# Side-chain replacements in a minibinder for a Brevundimonas helix-turn-helix protein

The target was a helix-turn-helix domain-containing protein from Brevundimonas, possibly represented here by just one domain. The site combined helices and loops from its N-terminal half with its largely hydrophobic C-terminal helices.

Target sequence: MRKARDSTPLDREVGARLASRRLGLGRTRAEVAERVGISVQQLHKYETGVNRIPASRLFDLAGALAIRPGDLFPPDDAPPTASGDAAEGLAQLVARIPDPRARAALVILAEALAR

The starting design was a 91-residue minibinder that met this surface with its second, third and fourth helices.

Starting sequence: SREKNEEIVRGVLEFLIELAKKESKEEVIFKLYDYYDEKAETLSEEDRKFLQITVIVLMAAYEAGVDIEKKKEEIVEALVEEIEKAIEESQ

The two are predicted to dock like this:
Amino acid sequence: MRKARDSTPLDREVGARLASRRLGLGRTRAEVAERVGISVQQLHKYETGVNRIPASRLFDLAGALAIRPGDLFPPDDAPPTASGDAAEGLAQLVARIPDPRARAALVILAEALAR
Amino acid sequence: SREKNEEIVRGVLEFLIELAKKESKEEVIFKLYDYYDEKAETLSEEDRKFLQITVIVLMAAYEAGVDIEKKKEEIVEALVEEIEKAIEESQ
């Protein structure tokens, strides 16, 4: 009964935002899982969207990642995630990277490689 | 050290290149997160920061469609230099 269709696109989006924010803070799954009181395997399943995150767990995870729970969901009026232009798509990806050092390095690398 | 930093960048890059030959884009992204978790546990705070930035940058470049393998040596040189500079400027 519960098969691939239990993993919705929204569950995968939430999981991807969770993983991205965690990496942007430089934290391992083990570190976040310990703080929230779940197993590493459970956090992995949340990040891949295999398991839907219960609301109380979502609150705890957001707190561990220093964001609001709503930040794990796409906004109602979210801009396109990717355009038809690769350079525009990269700029939008860069904007989602919380670490300013990573953003700066990526921009410079992209400029060098685009020549 | 520059040698350690180059080892970190080259390690992520080679892992990404080999994985991209045989896995879907979604699976490559998942395995890059796994790679960070595995390597970070044994690194000093400084080396861990370097690894973090490297994984983020190479993941984004891969998602944007940059031909990572074709420009491998350019990427190693540029990324080591720019991440070292960015870390120094933040201190």

All structures and outcomes were computed, with each change judged from a predicted interface rather than a measurement. Every candidate was built on, and compared with, the best design up to that point, called the parent.

## 1. Arg48Tyr/Ala86Glu

Carrying Arg48Tyr/Ala86Glu, the binder was probably far weaker than the parent. In the parent, Arg48 on helix 3 hydrogen-bonded to the backbone of target Gly26 and formed a salt bridge with target Glu31, while Ala86 on helix 4 lay against target Arg101. The candidate could not be placed reliably on the target. Losing the arginine's charge was a plausible cause, but the two replacements could not be separated.

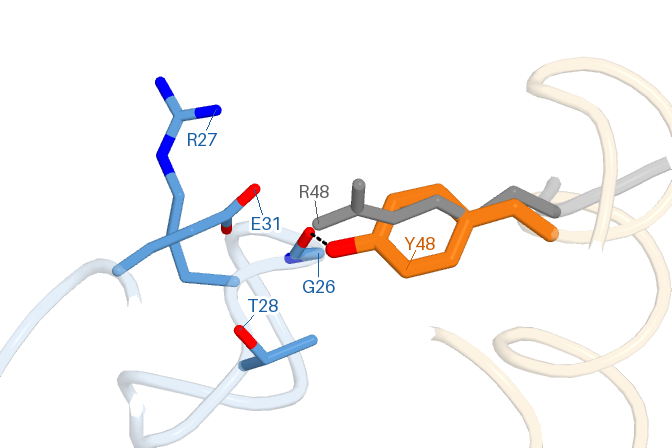
Arg48Tyr beside target Gly26 and Glu31, with the old side chain gray, the new one orange and target residues blue. Dashes in these pictures mark polar contacts in a single prediction; the text follows the consensus of the predictions, so the two can differ.

## 2. Tyr36Ile

The model indicated severely impaired binding for Tyr36Ile. The binder's Tyr36, on helix 2, had rested against target Leu23 and Gly26 and hydrogen-bonded to the Gly26 backbone. With isoleucine, no dependable arrangement of the complex emerged. A short, branched side chain presumably could not cover the surface that the flat ring had.

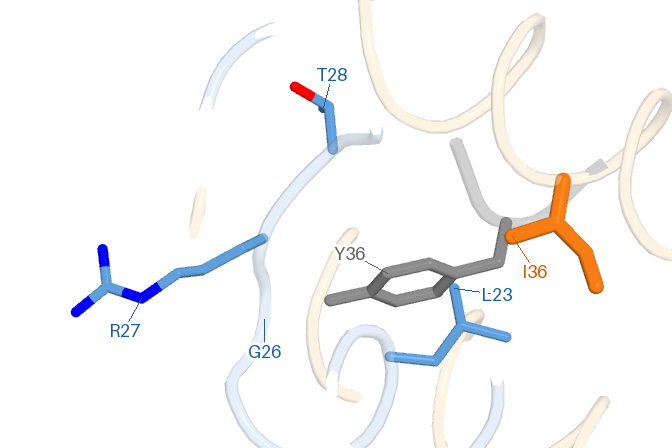
Tyr36Ile with target Leu23 and Gly26.

## 3. Tyr36His

Against the target, the Tyr36His variant was predicted to perform far worse than the parent, and its position was again uncertain. Histidine kept a flat ring, but one perhaps too small and polar to replace the tyrosine over target Leu23 and Gly26.

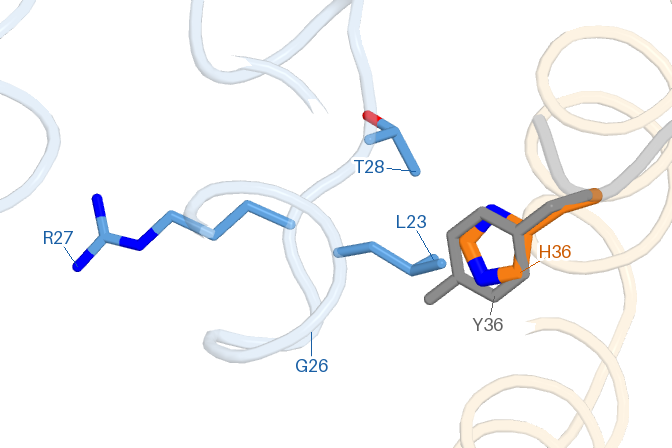
Tyr36His near target Leu23, Gly26 and Arg27.

## 4. Tyr36Phe

For the Tyr36Phe variant, the predicted affinity held about steady. Phenylalanine preserved the packing on target Leu23 and Gly26 while giving up the backbone hydrogen bond. Taken with isoleucine and histidine, this suggested that the six-membered aromatic ring mattered much more than the hydroxyl. The parent kept its tyrosine.

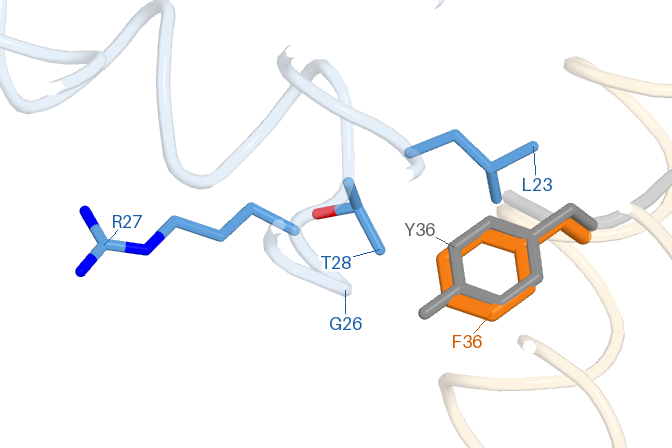
Tyr36Phe alongside target Leu23 and Gly26.

## 5. Gln52Arg

Against the parent, Gln52Arg likely lost on binding by a wide margin. The binder's Gln52, on helix 3, had hydrogen-bonded to the backbones of target Leu23 and Gly24 and touched Gly26. The arginine variant yielded no trustworthy model of the complex. I suspect that the compact amide suited this helix end, where a longer, charged side chain could not adopt the same geometry.

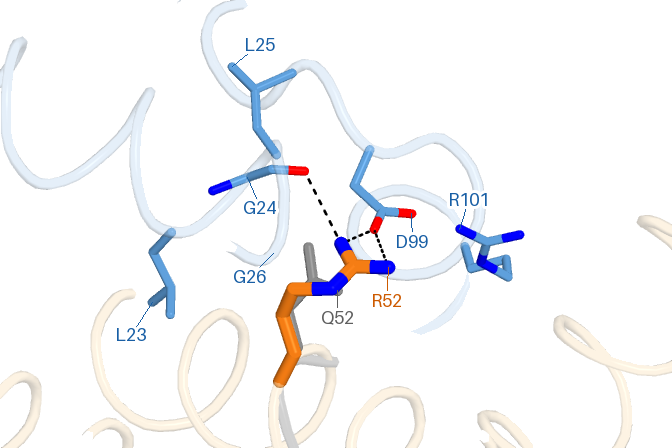
Gln52Arg with target Leu23, Gly24, Gly26 and Arg101.

## 6. Arg48Gln

With Arg48Gln, the binder was probably weaker than the parent. Shorter and uncharged, glutamine made no persistent contact with the target, so the links to target Gly26 and Glu31 disappeared. Elsewhere, binder Glu26 paired with target Arg12 and binder Ala60 met target Leu93, apparently without making up the loss.

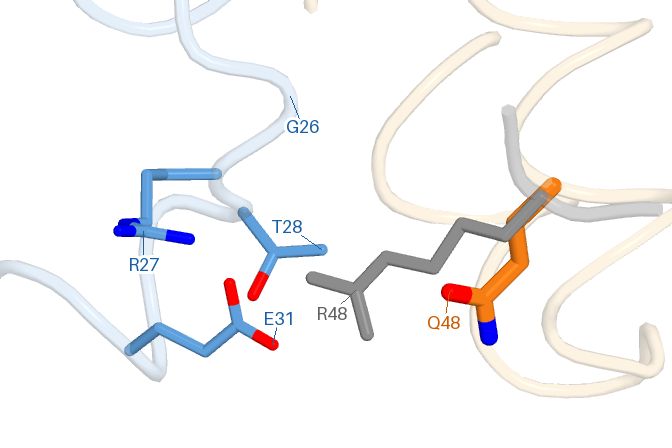
Arg48Gln near target Gly26 and Glu31.

## 7. Arg48Lys

Modelling of Arg48Lys pointed to impaired binding. Lysine retained the salt bridge to target Glu31 but not the hydrogen bond to the Gly26 backbone. Binder Glu26 again paired with target Arg12, and binder Ser90 gained a hydrogen bond to target Arg101. Charge alone seemed insufficient at position 48, where arginine's broad guanidinium group could serve both partners at once.

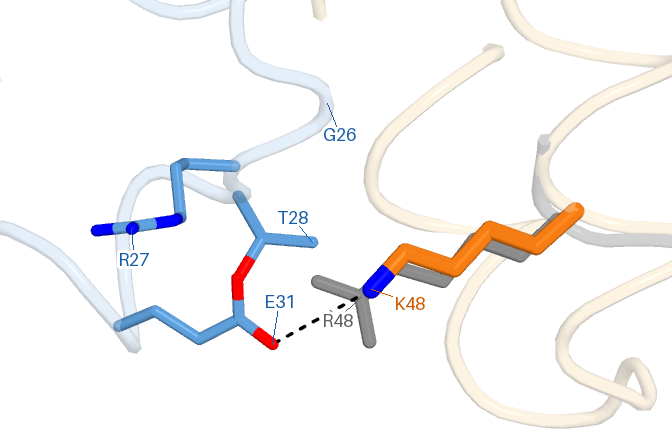
Arg48Lys beside target Gly26 and Glu31.

## 8. Arg48Ala

The Arg48Ala variant was expected to perform far worse against the target than the parent. Alanine held no lasting target contact, and the losses spread: binder Tyr33 gave up its hydrogen bond to the target Ser20 backbone, while binder Lys49 and Ala64 stopped packing on target Arg101 and Leu90, respectively. The arginine may therefore have helped seat the whole binder, and it stayed.

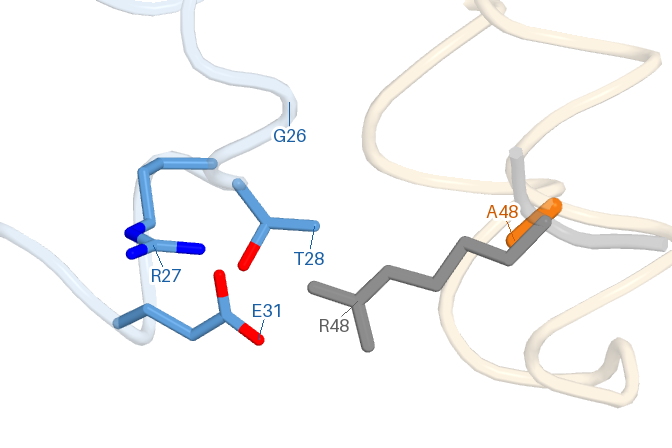
Arg48Ala with target Gly26, Thr28 and Glu31.

## 9. Glu63Leu

With Glu63Leu, the computed affinity declined. The binder's Glu63, on helix 3, had leaned on target Leu93. Leucine might seem a natural partner for that residue, yet it made no stable contact and the binder shifted. Binder Tyr33 lost its hydrogen bond to target Ser20, and binder Lys49 moved away from target Arg101. The contacts did not reveal what drove the shift.

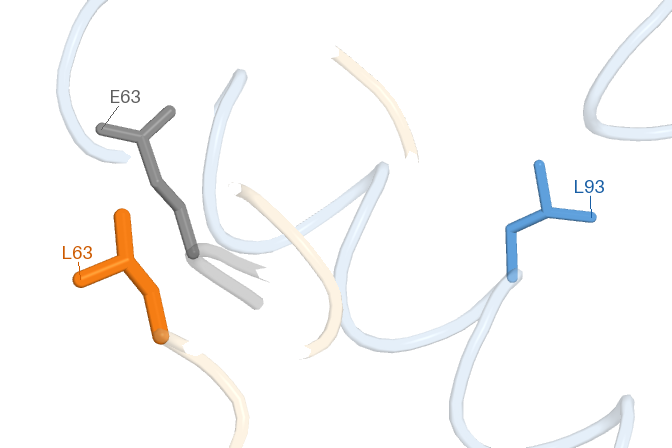
Glu63Leu and target Leu93.

## 10. Ala78Ile

Against the parent, Ala78Ile likely won on binding. The alanine on binder helix 4 had only grazed target Leu109, whereas isoleucine packed against both Leu109 and Ala112, plausibly filling spare room along this hydrophobic helix. Binder Glu82 also reached target Ala105 and binder Glu26 paired with target Arg12, although binder Lys71 lost its hydrogen bond to the target Leu113 backbone. This candidate became the parent.

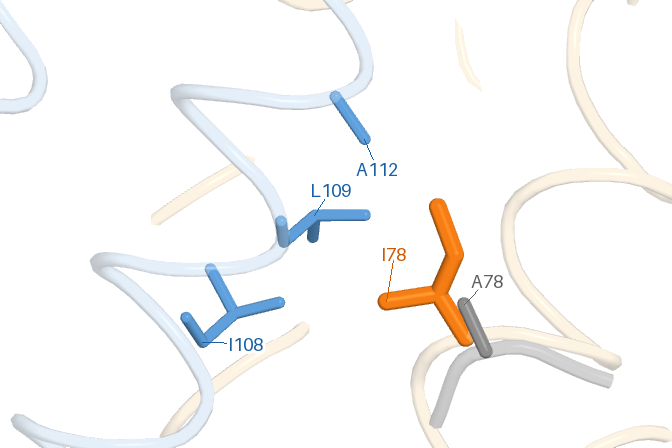
Ala78Ile with target Ile108, Leu109 and Ala112.

## 11. Ala64Ser/Ile83Leu

Carrying Ala64Ser/Ile83Leu, the binder was probably weaker than its new parent. Ala64 on helix 3 had packed on target Leu90, a contact the more polar serine did not sustain. On helix 4, leucine at position 83 only brushed target Ala105, as isoleucine had. Binder Tyr33 also lost its hydrogen bond to target Ser20, and binder Lys49 and Ile56 their respective packing on target Arg101 and Ala102. Serine was the more obvious suspect, but neither replacement was tested alone.

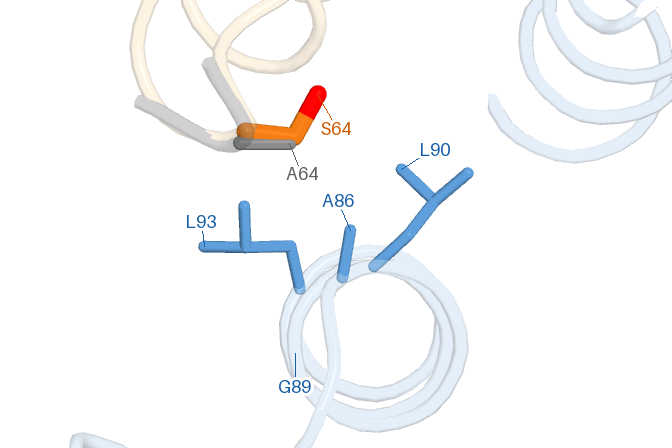
Ala64Ser near target Leu90 and Leu93.

## 12. Tyr33Trp

For Tyr33Trp, the model reported greatly impaired binding. The tyrosine on binder helix 2 had covered target Ala19, Ser20 and Leu23 and hydrogen-bonded to the Ser20 backbone. Tryptophan kept the packing and extended it to Ala16 but lacked that bond, while binder Lys71 regained its own bond to target Leu113. The contacts hardly accounted for so large a drop, though the bulkier ring may have fitted awkwardly.

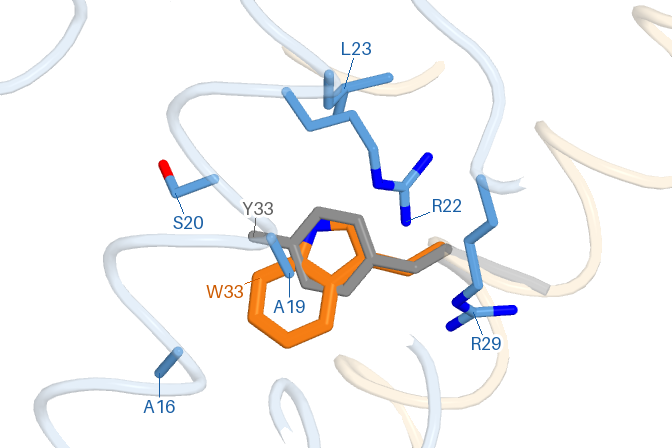
Tyr33Trp with target Ala16, Ala19, Ser20 and Leu23.

## 13. Glu74Gln

In the prediction, the Glu74Gln variant performed on par with the parent. Both side chains, on binder helix 4, only skimmed target Ala112 and Leu113, so the charge probably mattered little there. Binder Ala64 picked up a contact with target Gly89, and the replacement was not kept.

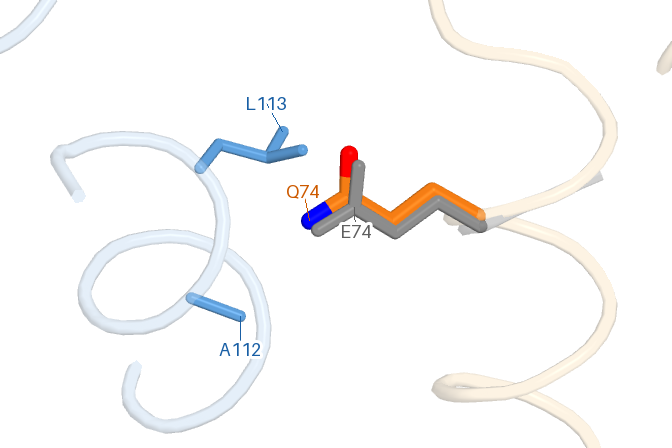
Glu74Gln beside target Ala112 and Leu113.

## 14. Ala61Leu

For the Ala61Leu variant, the modelled affinity was essentially unchanged. Alanine on binder helix 3 had scarcely reached target Leu90 and Leu109; leucine packed against both and against Leu106, and binder Lys71 recovered its hydrogen bond to target Leu113. Why this added packing brought no clear benefit was not evident from the contacts. Alanine remained.

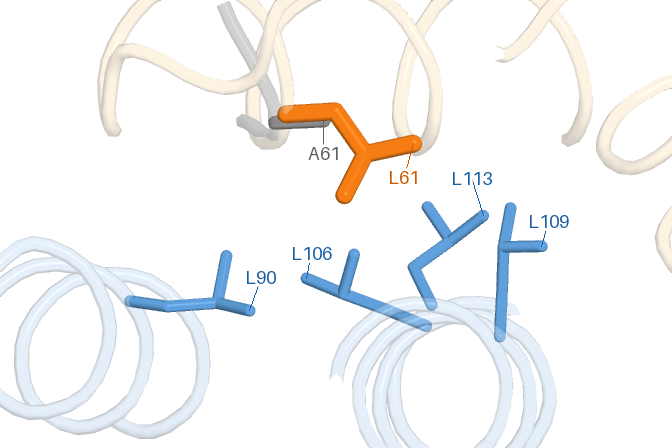
Ala61Leu among target Leu90, Leu106 and Leu109.

## 15. Phe30Leu/Lys71Tyr

Against the parent, Phe30Leu/Lys71Tyr likely tied on binding. Leucine on binder helix 2 took over the phenylalanine's contact with target Thr48, and tyrosine on helix 4 lay against target Leu113 as lysine had. Binder Tyr33 lost its hydrogen bond to target Ser20 with no apparent net cost, suggesting that this bond alone did not explain the tryptophan result. Neither replacement was carried forward.

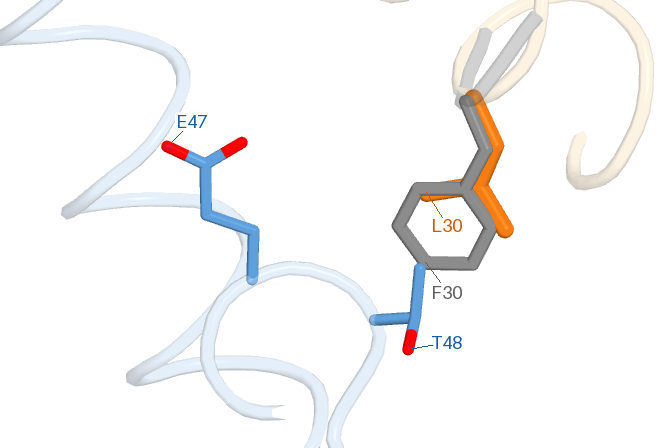
Phe30Leu near target Glu47 and Thr48.

## 16. Glu26Asn/Lys49Glu

With Glu26Asn/Lys49Glu, the binder was probably stronger than the parent. On binder helix 2, Glu26 had formed a salt bridge with target Arg12, whereas asparagine merely grazed target Ser83. On helix 3, Lys49 had held its positive charge close to target Arg101; glutamate kept the packing there and formed a salt bridge. Turning repulsion into attraction was an appealing explanation, although the gain could be assigned only to the pair. Both replacements entered the parent.

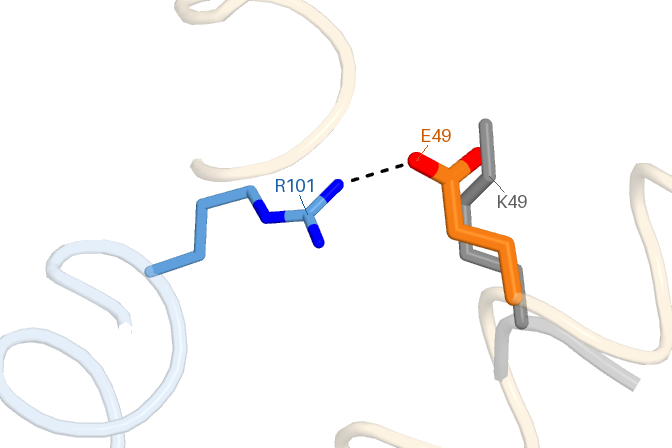
Lys49Glu and target Arg101.

## 17. Val55Phe

The model predicted sharply impaired binding for Val55Phe. Valine on binder helix 3 had made only glancing contact with target Leu23, and phenylalanine packed against it. Binder Asp34 gained a hydrogen bond to target His44, and binder Val66 met target Leu113 as binder Glu74 left it. These contacts did not explain the penalty, but the ring may have crowded a leucine already surrounded by binder side chains.

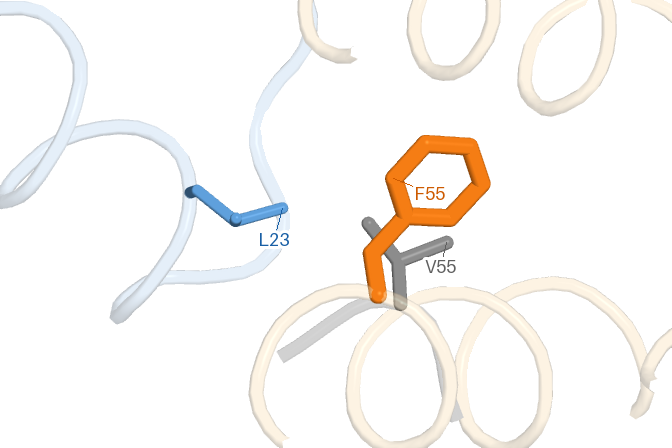
Val55Phe beside target Leu23.

## 18. Phe30Asn/Glu82Ala

Against the target, the Phe30Asn/Glu82Ala variant was expected to perform about as well as the parent. Asparagine on binder helix 2 still touched target Thr48, and alanine on helix 4 kept the glutamate's contacts with target Ala105 and Ile108, though binder Leu79 lost its packing on target Leu109. Both positions seemed tolerant of smaller side chains, at least in combination. The parent was retained.

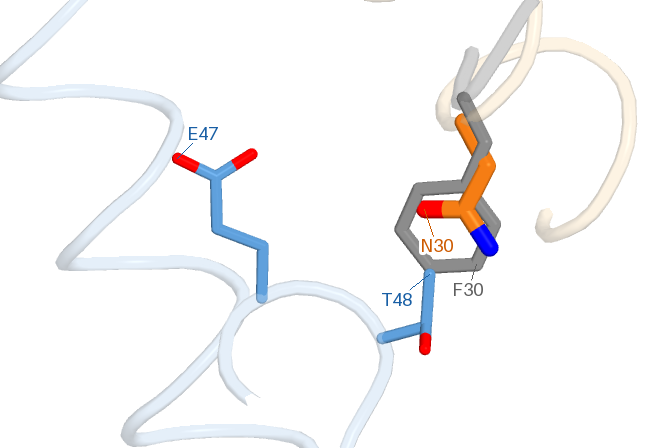
Phe30Asn with target Glu47 and Thr48.

## The resulting design

The best design was candidate 16, which carried Ala78Ile together with Glu26Asn/Lys49Glu. It was predicted to bind far better than the starting design, with a confidently modelled interface.

Final sequence: SREKNEEIVRGVLEFLIELAKKESKNEVIFKLYDYYDEKAETLSEEDREFLQITVIVLMAAYEAGVDIEKKKEEIVEILVEEIEKAIEESQ

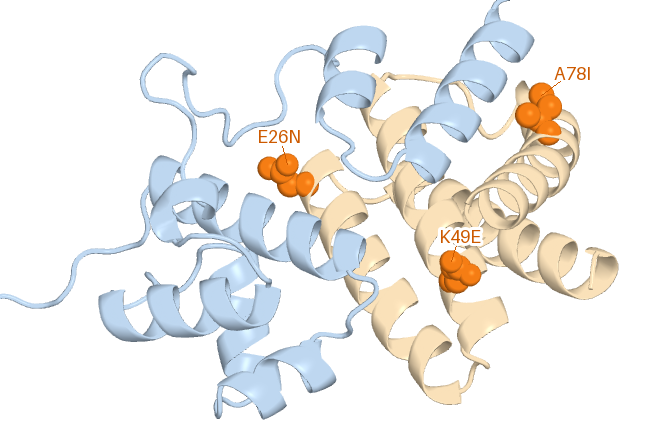
The whole final complex, with the target pale blue, the binder pale orange and the side chains that differ from the start as orange spheres.

## What this target wants from a binder

Around target Leu23 and the following loop, the predictions favored a precise fit: tyrosine at binder position 33, tyrosine or phenylalanine at 36, glutamine at 52, and arginine at 48 to engage both the target's Gly26 backbone and Glu31. Binder Asp34 and Asp37 complemented target Arg29, with Asp37 also reaching Arg22, although neither aspartate was varied.

Along the target's C-terminal helices, the models favored isoleucine over alanine at binder position 78, against target Leu109. It joined a hydrophobic face that included the untested Ile53, Ile56, Val57, Ile75 and Leu79 of the binder. Glutamate at 49, facing target Arg101, was favored in company with asparagine at 26. Binder positions 61 and 74 looked permissive, as did 30, 71 and 82 in paired replacements.

The predictions argued against replacing the binder's Arg48, even with lysine, and against isoleucine or histidine at 36, arginine at 52, leucine at 63 and the Ala64Ser/Ile83Leu pair. They also disfavored tryptophan at 33 and phenylalanine at 55, both next to target Leu23, where extra contact came with much weaker predicted binding.